This tutorial follows a nanobody (VHH) of 125 residues as it is changed, a few residues at a time, against one target. The target is the 16S rRNA (guanine(966)-N(2))-methyltransferase RsmD from Bacillaceae, an enzyme that methylates one guanine of the small ribosomal subunit's RNA. The sequence used may be only one domain of it.

Target sequence: MRVIAGDLKGRYIKTAKGLKTRPTSDKLKEAIFHKIGPFFDGGNCLDLFAGSGSLGIEAISRGVDHTVFIDQSIDAIRTIEQNVTQFNIKNKCEIYRNDAFRALHILSKKNMKFDLVLLDPPYDKINYGKLMKALENVDILNDNCIVYIEHRPDEKLSIRDGIFTIKDEKKINSTTSITILEKRKMGV

Starting nanobody sequence: EVQLLESGGGLVQPGGSLRLSCAASGRTASNLAYGWFRQAPGKGREFVATISLGGIITYYGDSVKGRFTISRDNSKNTAYLQMNSLRAEDTAVYYCAADPLYSPRGPNESFYEYWGQGTQVTVSS

Computed backbone of the complex, before any changes:
Amino acid sequence: MRVIAGDLKGRYIKTAKGLKTRPTSDKLKEAIFHKIGPFFDGGNCLDLFAGSGSLGIEAISRGVDHTVFIDQSIDAIRTIEQNVTQFNIKNKCEIYRNDAFRALHILSKKNMKFDLVLLDPPYDKINYGKLMKALENVDILNDNCIVYIEHRPDEKLSIRDGIFTIKDEKKINSTTSITILEKRKMGV
Amino acid sequence: EVQLLESGGGLVQPGGSLRLSCAASGRTASNLAYGWFRQAPGKGREFVATISLGGIITYYGDSVKGRFTISRDNSKNTAYLQMNSLRAEDTAVYYCAADPLYSPRGPNESFYEYWGQGTQVTVSS
């Protein structure tokens, strides 16, 4: 697996042993960032189910100022630390080991705000409706924040009547769909 | 809630060594980045060292670089500060600090949520 574009283009990303989540393919990552980028002029990224950090590192390579990486697995955390060290980007990275719901509350208490949120949770281990509600309630999203979500095609996200506009939905294959949301601008 | 307990302080001659320990307990004690800070009499609190959750990223204050080493044992939820080539100016109360979020801003004491009571290190001839 490699960084597809930007300042780190072509660099190899180490993958964590023992992770039970499917790593994002180079082709899928290219398609994702074509839709949400392709490049960024600064901003803060949250990689909430980070794994090896592939998505959050790609965002940094494409111009995001900082990424916060979250994962429950110590093996994932160590892999992220190795990757950001070898790429000499550790000054752009904050790293946290916890479950996603506890992490969202802590980020809110630290008054952190994000312009890009990347959600690639492990299949059948997360209630997406509960996740989306938690994300709305903790007030960590800047206006016009882009949220990327990888999910099963039949997954119910429960985002109607909320703070998000659907920017794109696409079925990638029989097991995988992506949804891209934007947080509505407040007070306009 | 996390509690931190420092140990290993004491009296030591110049040029000597000490190892401080910081044992973490509580619900999330396995999920911490650690820092060491110190406060000499009449001075503000000074950053000494920090170590990331995975133990791969470390950072040291300029006054201790090359003499002090931070490490961790995740099986014991414990951080260590190995202090070598001690000098009189290293005399201080040493505090363990911890936070669930590792950040480059970790050298700033305000970023740490949890603090120990401190352990006295005295370097005297």

Both chains are numbered sequentially, so the nanobody numbers do not follow an antibody scheme. The structures and the outcomes here are all computed, not measured, and real binding may differ.

The site on the target combines a helix carrying Arg78, Glu81 and Gln82, a loop with Lys90 and Asn91, a strand running from Glu94 to Arg97, and Lys110 and Met112 close by. It is rich in charge, with greasy and aromatic patches between. In the starting design, the binder's CDR1 reaches Arg97 through Asn31, its CDR2 (Ser52 to Ile57) lies mainly along Glu81, and its CDR3 (Asp99 to Arg105) follows the strand. This design is the first incumbent, and a mutant replaces it only by ranking higher.

## Mutant 1: positions 53 and 56

What happens when two greasy CDR2 residues of the binder become p.Leu53Lys + p.Ile56Met?

Prediction: the mutant ranks far lower, and the incumbent stays. In the incumbent, Leu53 rests against the target's Arg97, while Ile56 covers Arg78, Glu81 and Gln82 and makes a backbone hydrogen bond to Glu81. The mutant gives no reliable pose, so its contacts cannot be read. Lysine beside Arg97 probably hurts, since like charges repel.

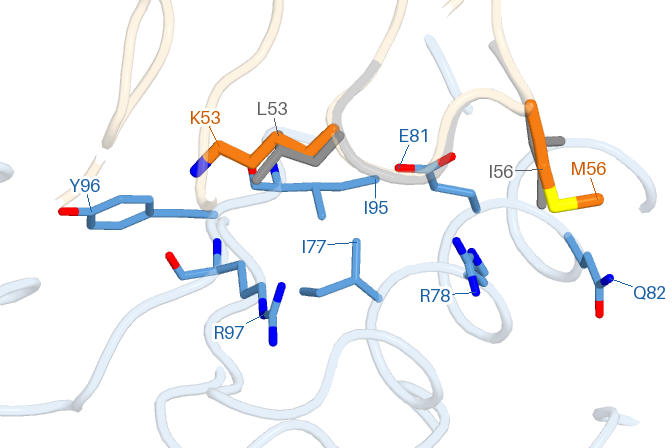
Close-up of p.Leu53Lys + p.Ile56Met laid onto the earlier design's pose, with old side chains gray, new ones orange and the target's residues, including Arg78, Glu81, Gln82 and Arg97, blue. Only one of the repeated predictions is pictured each time, with dashes for its possible hydrogen bonds; a bond that most other predictions lack is treated as absent in the text.

## Mutant 2: positions 53, 103 and 111

Can the binder do with less side chain at two contact positions, in p.Leu53Gly + p.Ser103Gly + p.Phe111Gln?

Prediction: binding is far weaker, and the incumbent is kept. Leu53 covers the target's Arg97, Ser103 hydrogen-bonds to Glu94, and Phe111 only grazes Glu94 and Lys110. No trustworthy pose shows what replaces these contacts. Glycine has no side chain to fill either gap, a likely part of the loss, though the three changes cannot be separated.

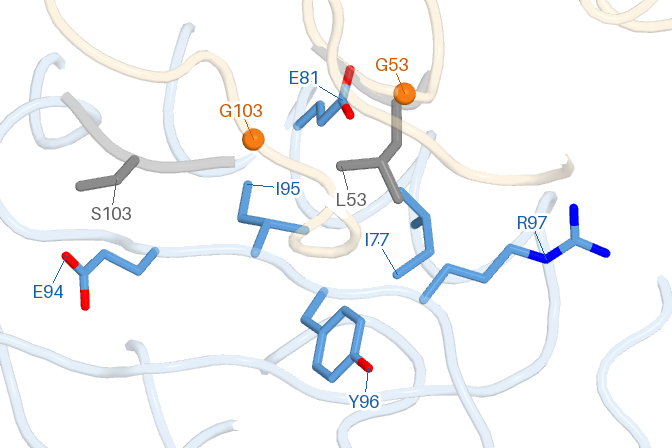
Close-up of p.Leu53Gly + p.Ser103Gly laid onto the earlier design's pose, with the target's Glu81, Glu94 and Arg97 among the residues drawn.

## Mutant 3: positions 53, 102 and 105

How does the binder fare with p.Leu53Arg + p.Tyr102Phe + p.Arg105Ile, which adds one positive charge and removes another?

Prediction: the combination is strongly deleterious, so the incumbent remains. Leu53 sits on the target's Arg97, Tyr102 pairs backbone to backbone with Ile95, and Arg105 forms a salt bridge with Glu94. The model settles on no dependable arrangement for the mutant. Uncharged isoleucine cannot keep that salt bridge, which may explain part of the drop.

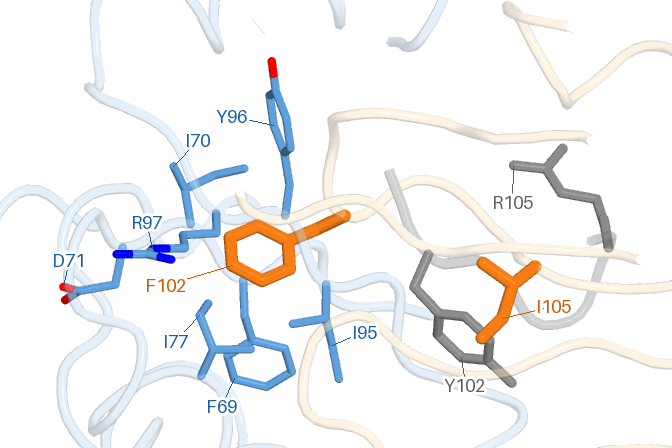
Close-up of p.Tyr102Phe + p.Arg105Ile laid onto the earlier design's pose, with the target's Ile95, Tyr96 and Arg97 among the residues drawn.

## Mutant 4: positions 53 and 102

Would a smaller ring in CDR2 and a greasy, ringless side chain in CDR3 suit the site, as in p.Leu53His + p.Tyr102Ile?

Prediction: the mutant underperforms in silico, by a plain margin, and does not displace the incumbent. Leu53's contact with the target's Arg97 and Tyr102's backbone pairing with Ile95 are the two features at stake, and neither can be followed into a credible pose. Histidine is more polar than leucine, perhaps a poorer cover for this spot.

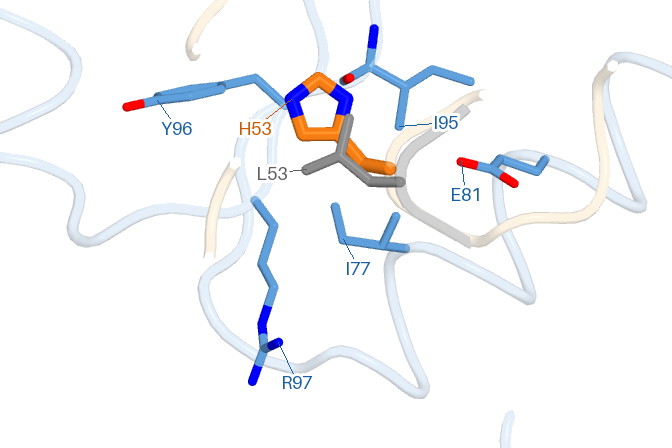
Close-up of p.Leu53His, with the target's Ile77, Glu81, Ile95, Tyr96 and Arg97 drawn.

## Mutant 5: positions 31, 53, 101 and 103

What if all three CDRs change at once, through p.Asn31Leu + p.Leu53Gly + p.Leu101Ile + p.Ser103Gly?

Prediction: binding weakens greatly, and the incumbent holds. Asn31 hydrogen-bonds to the target's Arg97, which Leu53 also touches. Leu101 lies against Tyr96, Lys110 and Met112, and Ser103 bonds to Glu94. The mutant's own contacts are too uncertain to list. Greasy leucine cannot replace asparagine's hydrogen bond, one plausible cost among four changes.

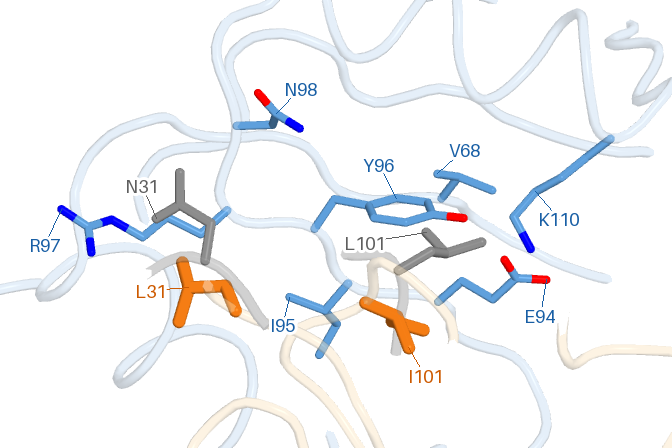
Close-up of p.Asn31Leu + p.Leu101Ile, with the target's Glu94, Tyr96, Arg97 and Lys110 among the residues drawn.

## Mutant 6: positions 102, 104 and 107

Can CDR3 take a proline in one place and lose prolines in two others, in p.Tyr102Pro + p.Pro104Leu + p.Pro107Gly?

Prediction: this mutant ranks far below the incumbent, which stays. Tyr102 shares a backbone pairing with the target's Ile95, Pro104 leans on Asn91, and Pro107 has no lasting target contact. With no firm pose for the mutant, the contacts do not say which change matters most.

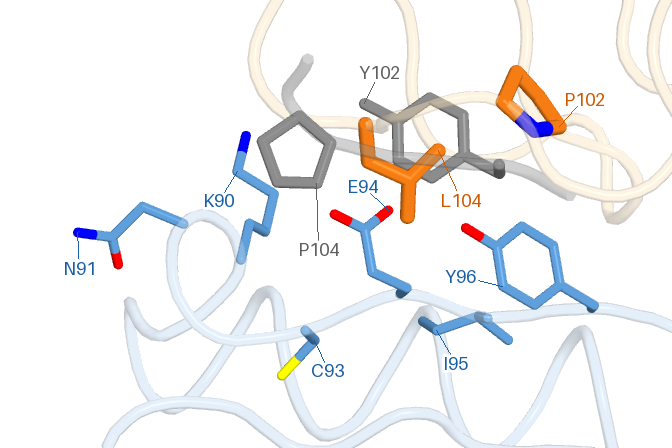
Close-up of p.Tyr102Pro + p.Pro104Leu, with the target's Lys90, Asn91, Cys93, Glu94, Ile95 and Tyr96 drawn.

## Mutant 7: position 52

The binder's Ser52 faces an acidic residue of the target, so does a positive side chain, p.Ser52Lys, serve it better?

Prediction: no, this single change is strongly deleterious, and the incumbent is unchanged. Serine hydrogen-bonds to the target's Glu81, and the lysine version has no pose worth trusting. Charge alone would favor lysine beside glutamate, so its greater size is the likelier problem.

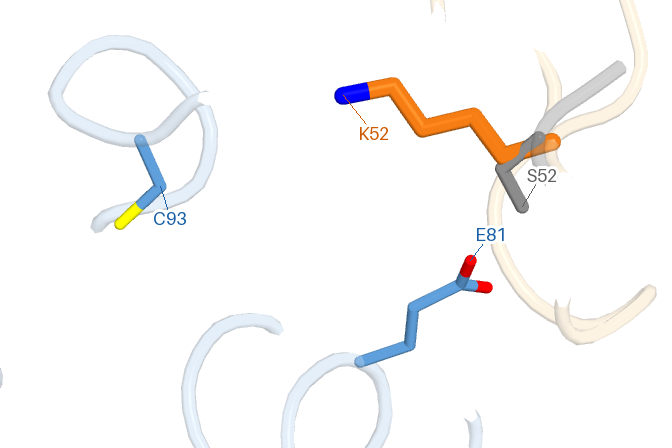
Close-up of p.Ser52Lys, with the target's Glu81 and Cys93 drawn.

## Mutant 8: positions 99, 103, 104 and 111

How much rebuilding does CDR3 accept in p.Asp99Asn + p.Ser103Arg + p.Pro104Ile + p.Phe111Trp?

Prediction: binding is much weaker, so the incumbent carries on. Asp99 makes a salt bridge with the target's Lys110, Ser103 bonds to Glu94, Pro104 touches Asn91, and Phe111 brushes Glu94 and Lys110. None of this can be traced in the mutant. Asparagine is neutral, so the salt bridge cannot survive, and that may weigh heavily.

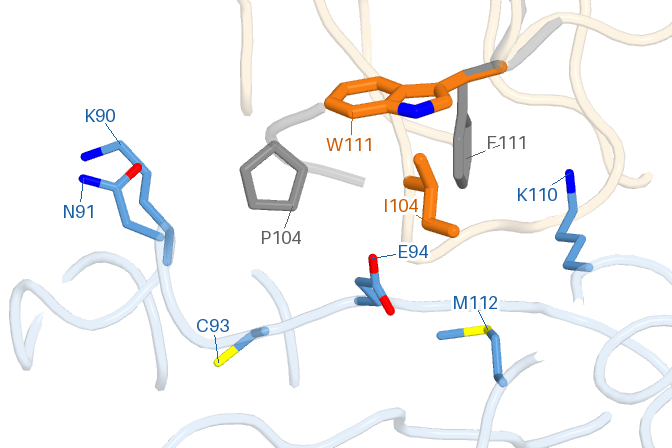
Close-up of p.Pro104Ile + p.Phe111Trp laid onto the earlier design's pose, with the target's Asn91, Glu94 and Lys110 among the residues drawn.

## Mutant 9: positions 54, 57, 99 and 111

Do these mostly modest swaps in size and polarity, p.Gly54Gln + p.Ile57Val + p.Asp99Ser + p.Phe111Leu, leave the interface intact?

Prediction: they do not, and the mutant falls far behind the incumbent. Gly54 gives a backbone hydrogen bond to the target's Glu81, Ile57 rests on Glu81 and Lys90, Asp99 pairs with Lys110, and Phe111 is marginal. The new arrangement is unresolved. Serine, like asparagine, lacks the negative charge that Lys110 meets at position 99, a probable contributor.

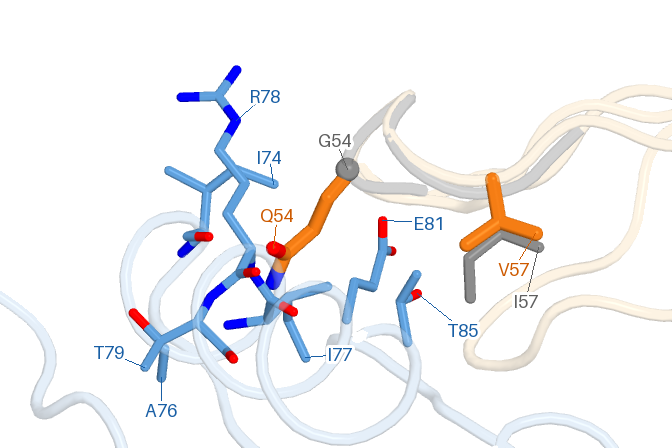
Close-up of p.Gly54Gln + p.Ile57Val laid onto the earlier design's pose, with the target's Ile77, Arg78 and Glu81 among the residues drawn.

## Mutant 10: positions 56, 99 and 101

What does the site make of an added ring, a lost charge and a reshaped greasy side chain, in p.Ile56Phe + p.Asp99Asn + p.Leu101Ile?

Prediction: the mutant is far weaker, and the incumbent survives. Ile56 covers the target's Arg78, Glu81 and Gln82, Asp99 holds Lys110 by charge, and Leu101 sits against Tyr96, Lys110 and Met112. The mutant's pose is too doubtful to compare. Losing the charge at 99 is again a reasonable suspect, but not an isolated one.

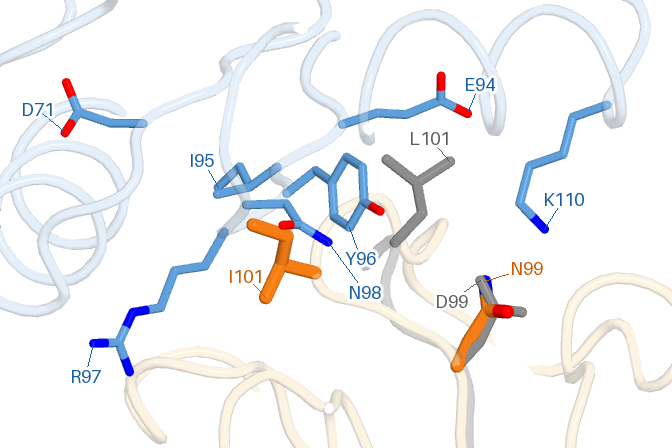
Close-up of p.Asp99Asn + p.Leu101Ile laid onto the earlier design's pose, with the target's Glu94, Tyr96 and Lys110 among the residues drawn.

## Mutant 11: position 99

With nothing else altered, can an aromatic ring stand in for the acid, as p.Asp99Tyr?

Prediction: it cannot, because this one change weakens binding greatly, and the incumbent stays. Asp99 forms a salt bridge with the target's Lys110, whereas the tyrosine mutant yields no convincing pose. The simplest inference is that Lys110 needs a negative partner, which tyrosine does not supply.

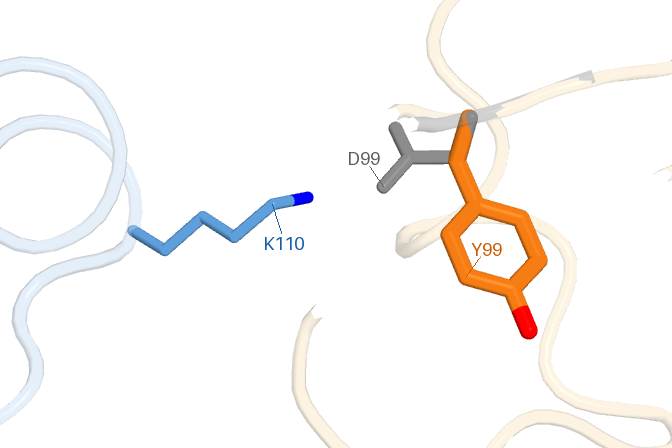
Close-up of p.Asp99Tyr laid onto the earlier design's pose, with the target's Lys110 drawn.

## Mutant 12: positions 27, 30, 53 and 100

Does a large ring over Arg97 help when it arrives with three other changes, in p.Arg27Asn + p.Ser30Val + p.Leu53Trp + p.Pro100Gly?

Prediction: the set is strongly deleterious, leaving the incumbent in place. Leu53 covers the target's Arg97, Pro100 rests on Tyr96, Ser30 only skims Arg97, and Arg27 has no steady contact. No settled pose shows the tryptophan's surroundings. Glycine gives Tyr96 no side chain to lie against, one possible cause among several.

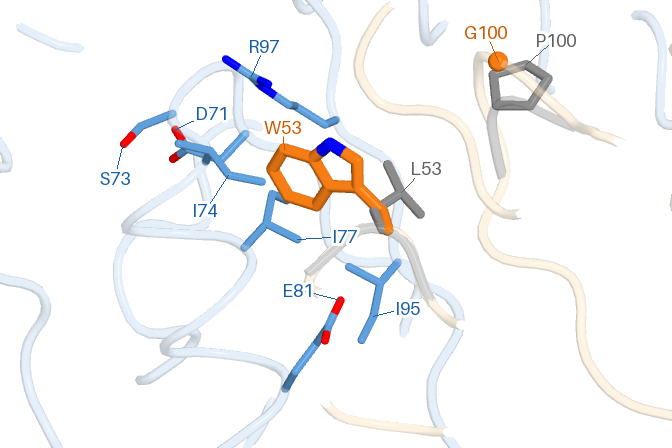
Close-up of p.Leu53Trp + p.Pro100Gly laid onto the earlier design's pose, with the target's Ile77, Glu81 and Arg97 among the residues drawn.

## Mutant 13: position 101

What does p.Leu101Ile do when it comes alone?

Prediction: binding is stronger, and this mutant becomes the incumbent. Leucine touches the target's Tyr96, Lys110 and Met112; isoleucine keeps the first two and exchanges Met112 for Ile106. Ser103 loses its hydrogen bond to Glu94, so the contacts do not plainly account for the gain. Since isoleucine is favorable by itself here, its companions are the likelier trouble in the two earlier mutants that carried it.

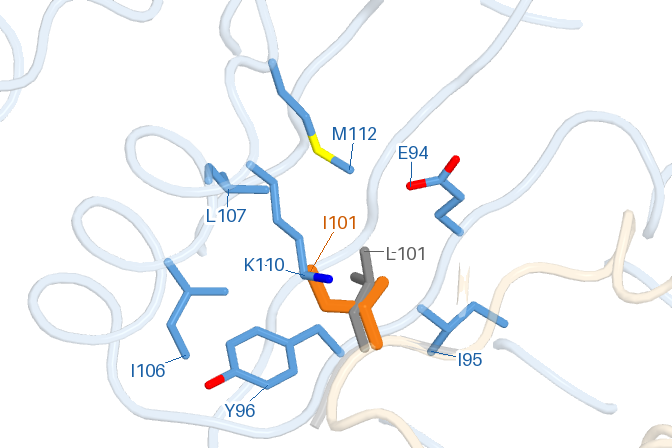
Close-up of p.Leu101Ile, with the target's Glu94, Ile95, Tyr96, Ile106, Leu107, Lys110 and Met112 drawn.

## Mutant 14: positions 30, 54, 102 and 104

Added to the isoleucine at 101, how do p.Ser30Asp + p.Gly54Ser + p.Tyr102Phe + p.Pro104Ala fare?

Prediction: together they outperform the incumbent in silico and are carried forward. Ser54 keeps the backbone hydrogen bond to the target's Glu81, adds another, and touches Arg78. Phe102 retains the backbone pairing with Ile95. Ala104 has only light contact where proline covered more, and Asp30 touches nothing steadily. Leu53 also gains contacts with Ile77 and Ile95. Serine's polarity may help near Glu81, but the credit belongs to the set.

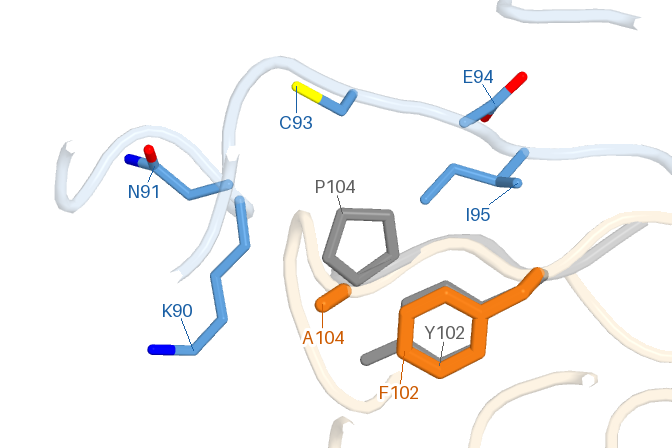
Close-up of p.Tyr102Phe + p.Pro104Ala, with the target's Lys90, Asn91, Cys93, Glu94 and Ile95 drawn.

## Mutant 15: position 102

Is the new phenylalanine replaceable by a flexible, greasy side chain, p.Phe102Met?

Prediction: this lone change is strongly deleterious, and the phenylalanine stays. Methionine lies against the target's Tyr96, but the backbone pairing with Ile95 disappears. Leu53 shifts too, regaining Arg97 while losing its backbone bond to Glu81 and its contacts with Ile95 and Tyr96. An aromatic ring seems to suit position 102 better, a tentative reading that fits the earlier isoleucine result.

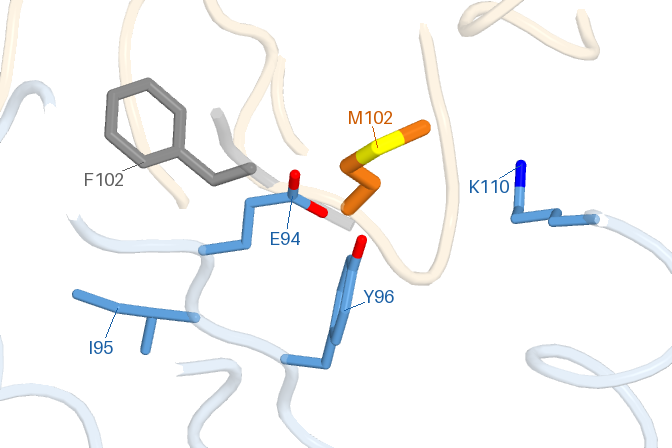
Close-up of p.Phe102Met, with the target's Glu94, Ile95, Tyr96 and Lys110 drawn.

## Mutant 16: positions 59, 106 and 111

What do three residues without steady contacts contribute when they become p.Tyr59Asp + p.Gly106Asn + p.Phe111Tyr?

Prediction: the mutant ranks higher and becomes the incumbent. Asp59 now forms a salt bridge with the target's Lys90, Tyr111 makes a backbone hydrogen bond to Lys110, and Asn106 comes just within reach of Glu94. Asn31 also bonds to the backbone of Arg97, although Leu53 gives up Ile77, Ile95 and Tyr96. Opposite charges at 59 and Lys90 offer a sensible explanation, not an isolated one.

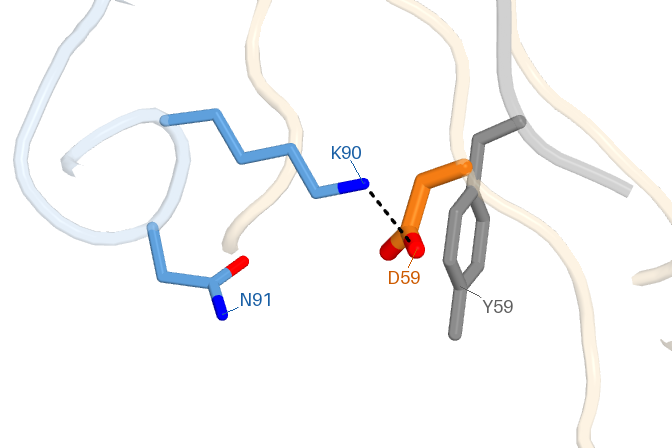
Close-up of p.Tyr59Asp, with the target's Lys90 and Asn91 drawn.

## Mutant 17: positions 34 and 107

Can changes away from the target matter, as in p.Tyr34Met + p.Pro107Arg?

Prediction: the pair is beneficial, and it is carried forward. Neither position has a steady target contact before or after. The only listed difference is that Asp59 packs less against the target's Lys90. The contacts therefore do not explain the improvement, and the two changes cannot be told apart.

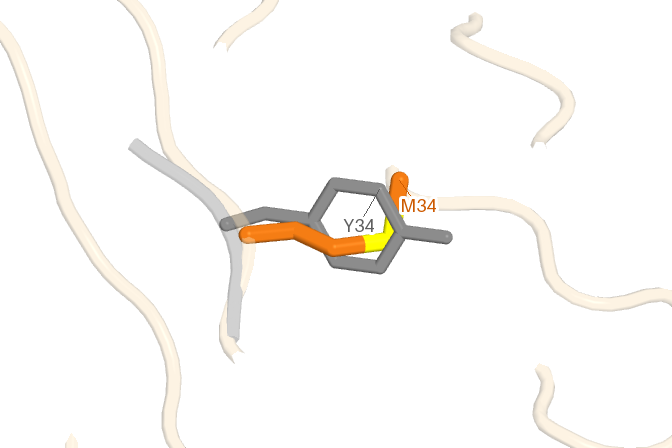
Close-up of p.Tyr34Met, with no target residue close enough to be drawn.

## Mutant 18: positions 100, 102, 104 and 105

How does the binder respond to p.Pro100Leu + p.Phe102Tyr + p.Ala104Lys + p.Arg105Ile?

Prediction: binding is far weaker, and the incumbent stands. Pro100 rests on the target's Tyr96, Phe102 pairs with and covers Ile95, and Ala104 touches Lys90. Arg105 contacts His66 and Asn91 and forms a salt bridge with Glu94. The mutant has no pose firm enough to compare. Isoleucine again removes the charge that Glu94 meets, a likely but unproven cause.

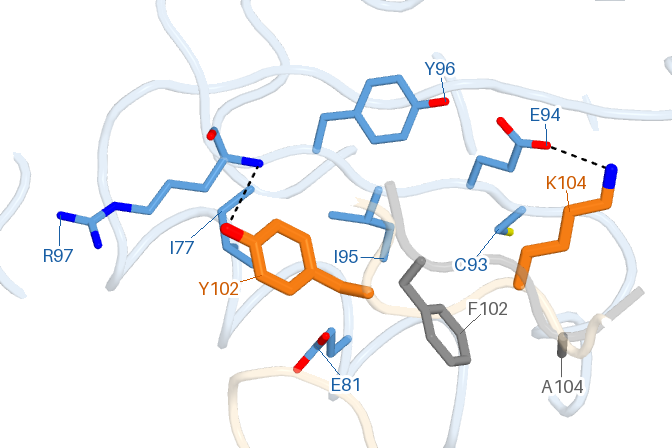
Close-up of p.Phe102Tyr + p.Ala104Lys, with the target's Lys90, Glu94 and Ile95 among the residues drawn.

## The final design

The overall best is the mutant that adds p.Tyr34Met + p.Pro107Arg to the earlier accepted changes. It is predicted to bind far more strongly than the starting design, and its modelled interface is confident.

Final nanobody sequence: EVQLLESGGGLVQPGGSLRLSCAASGRTADNLAMGWFRQAPGKGREFVATISLSGIITDYGDSVKGRFTISRDNSKNTAYLQMNSLRAEDTAVYYCAADPIFSARNRNESYYEYWGQGTQVTVSS

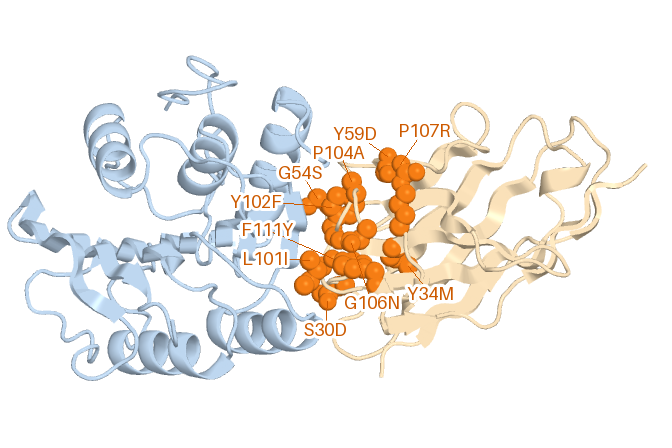
The whole final complex, with the target pale blue, the binder pale orange, and the side chains that differ from the start shown as orange spheres.

## What this target wants from a binder

The predictions favor matching the target's charges. Asp99 against Lys110 is the clearest case: tyrosine alone is strongly deleterious there, and every mutant with a neutral residue at 99 ranks far lower. Arg105 against Glu94 and Asp59 against Lys90 follow the same logic, though neither is tested alone.

Along Glu81, they favor a small polar residue at 52, where lysine alone fails. Serine at 54 belongs to a successful set, and the greasy residues at 56 and 57 are best left as they are. Leucine at 53 is the safest choice: lysine, arginine, histidine, glycine and tryptophan all appear in weaker mutants, always with company.

Along the strand, isoleucine at 101 is favorable by itself. An aromatic residue suits 102, where phenylalanine clearly beats methionine, while its comparison with tyrosine stays unresolved. Pro100, Ser103 and Asn31 are prudent to keep, and alanine is acceptable at 104 within its set.

What to avoid is losing a charge that has a partner, adding bulk at 52, or replacing many contact residues together. Positions 34 and 107 add a last caution: a predicted gain can come from residues that never touch the target.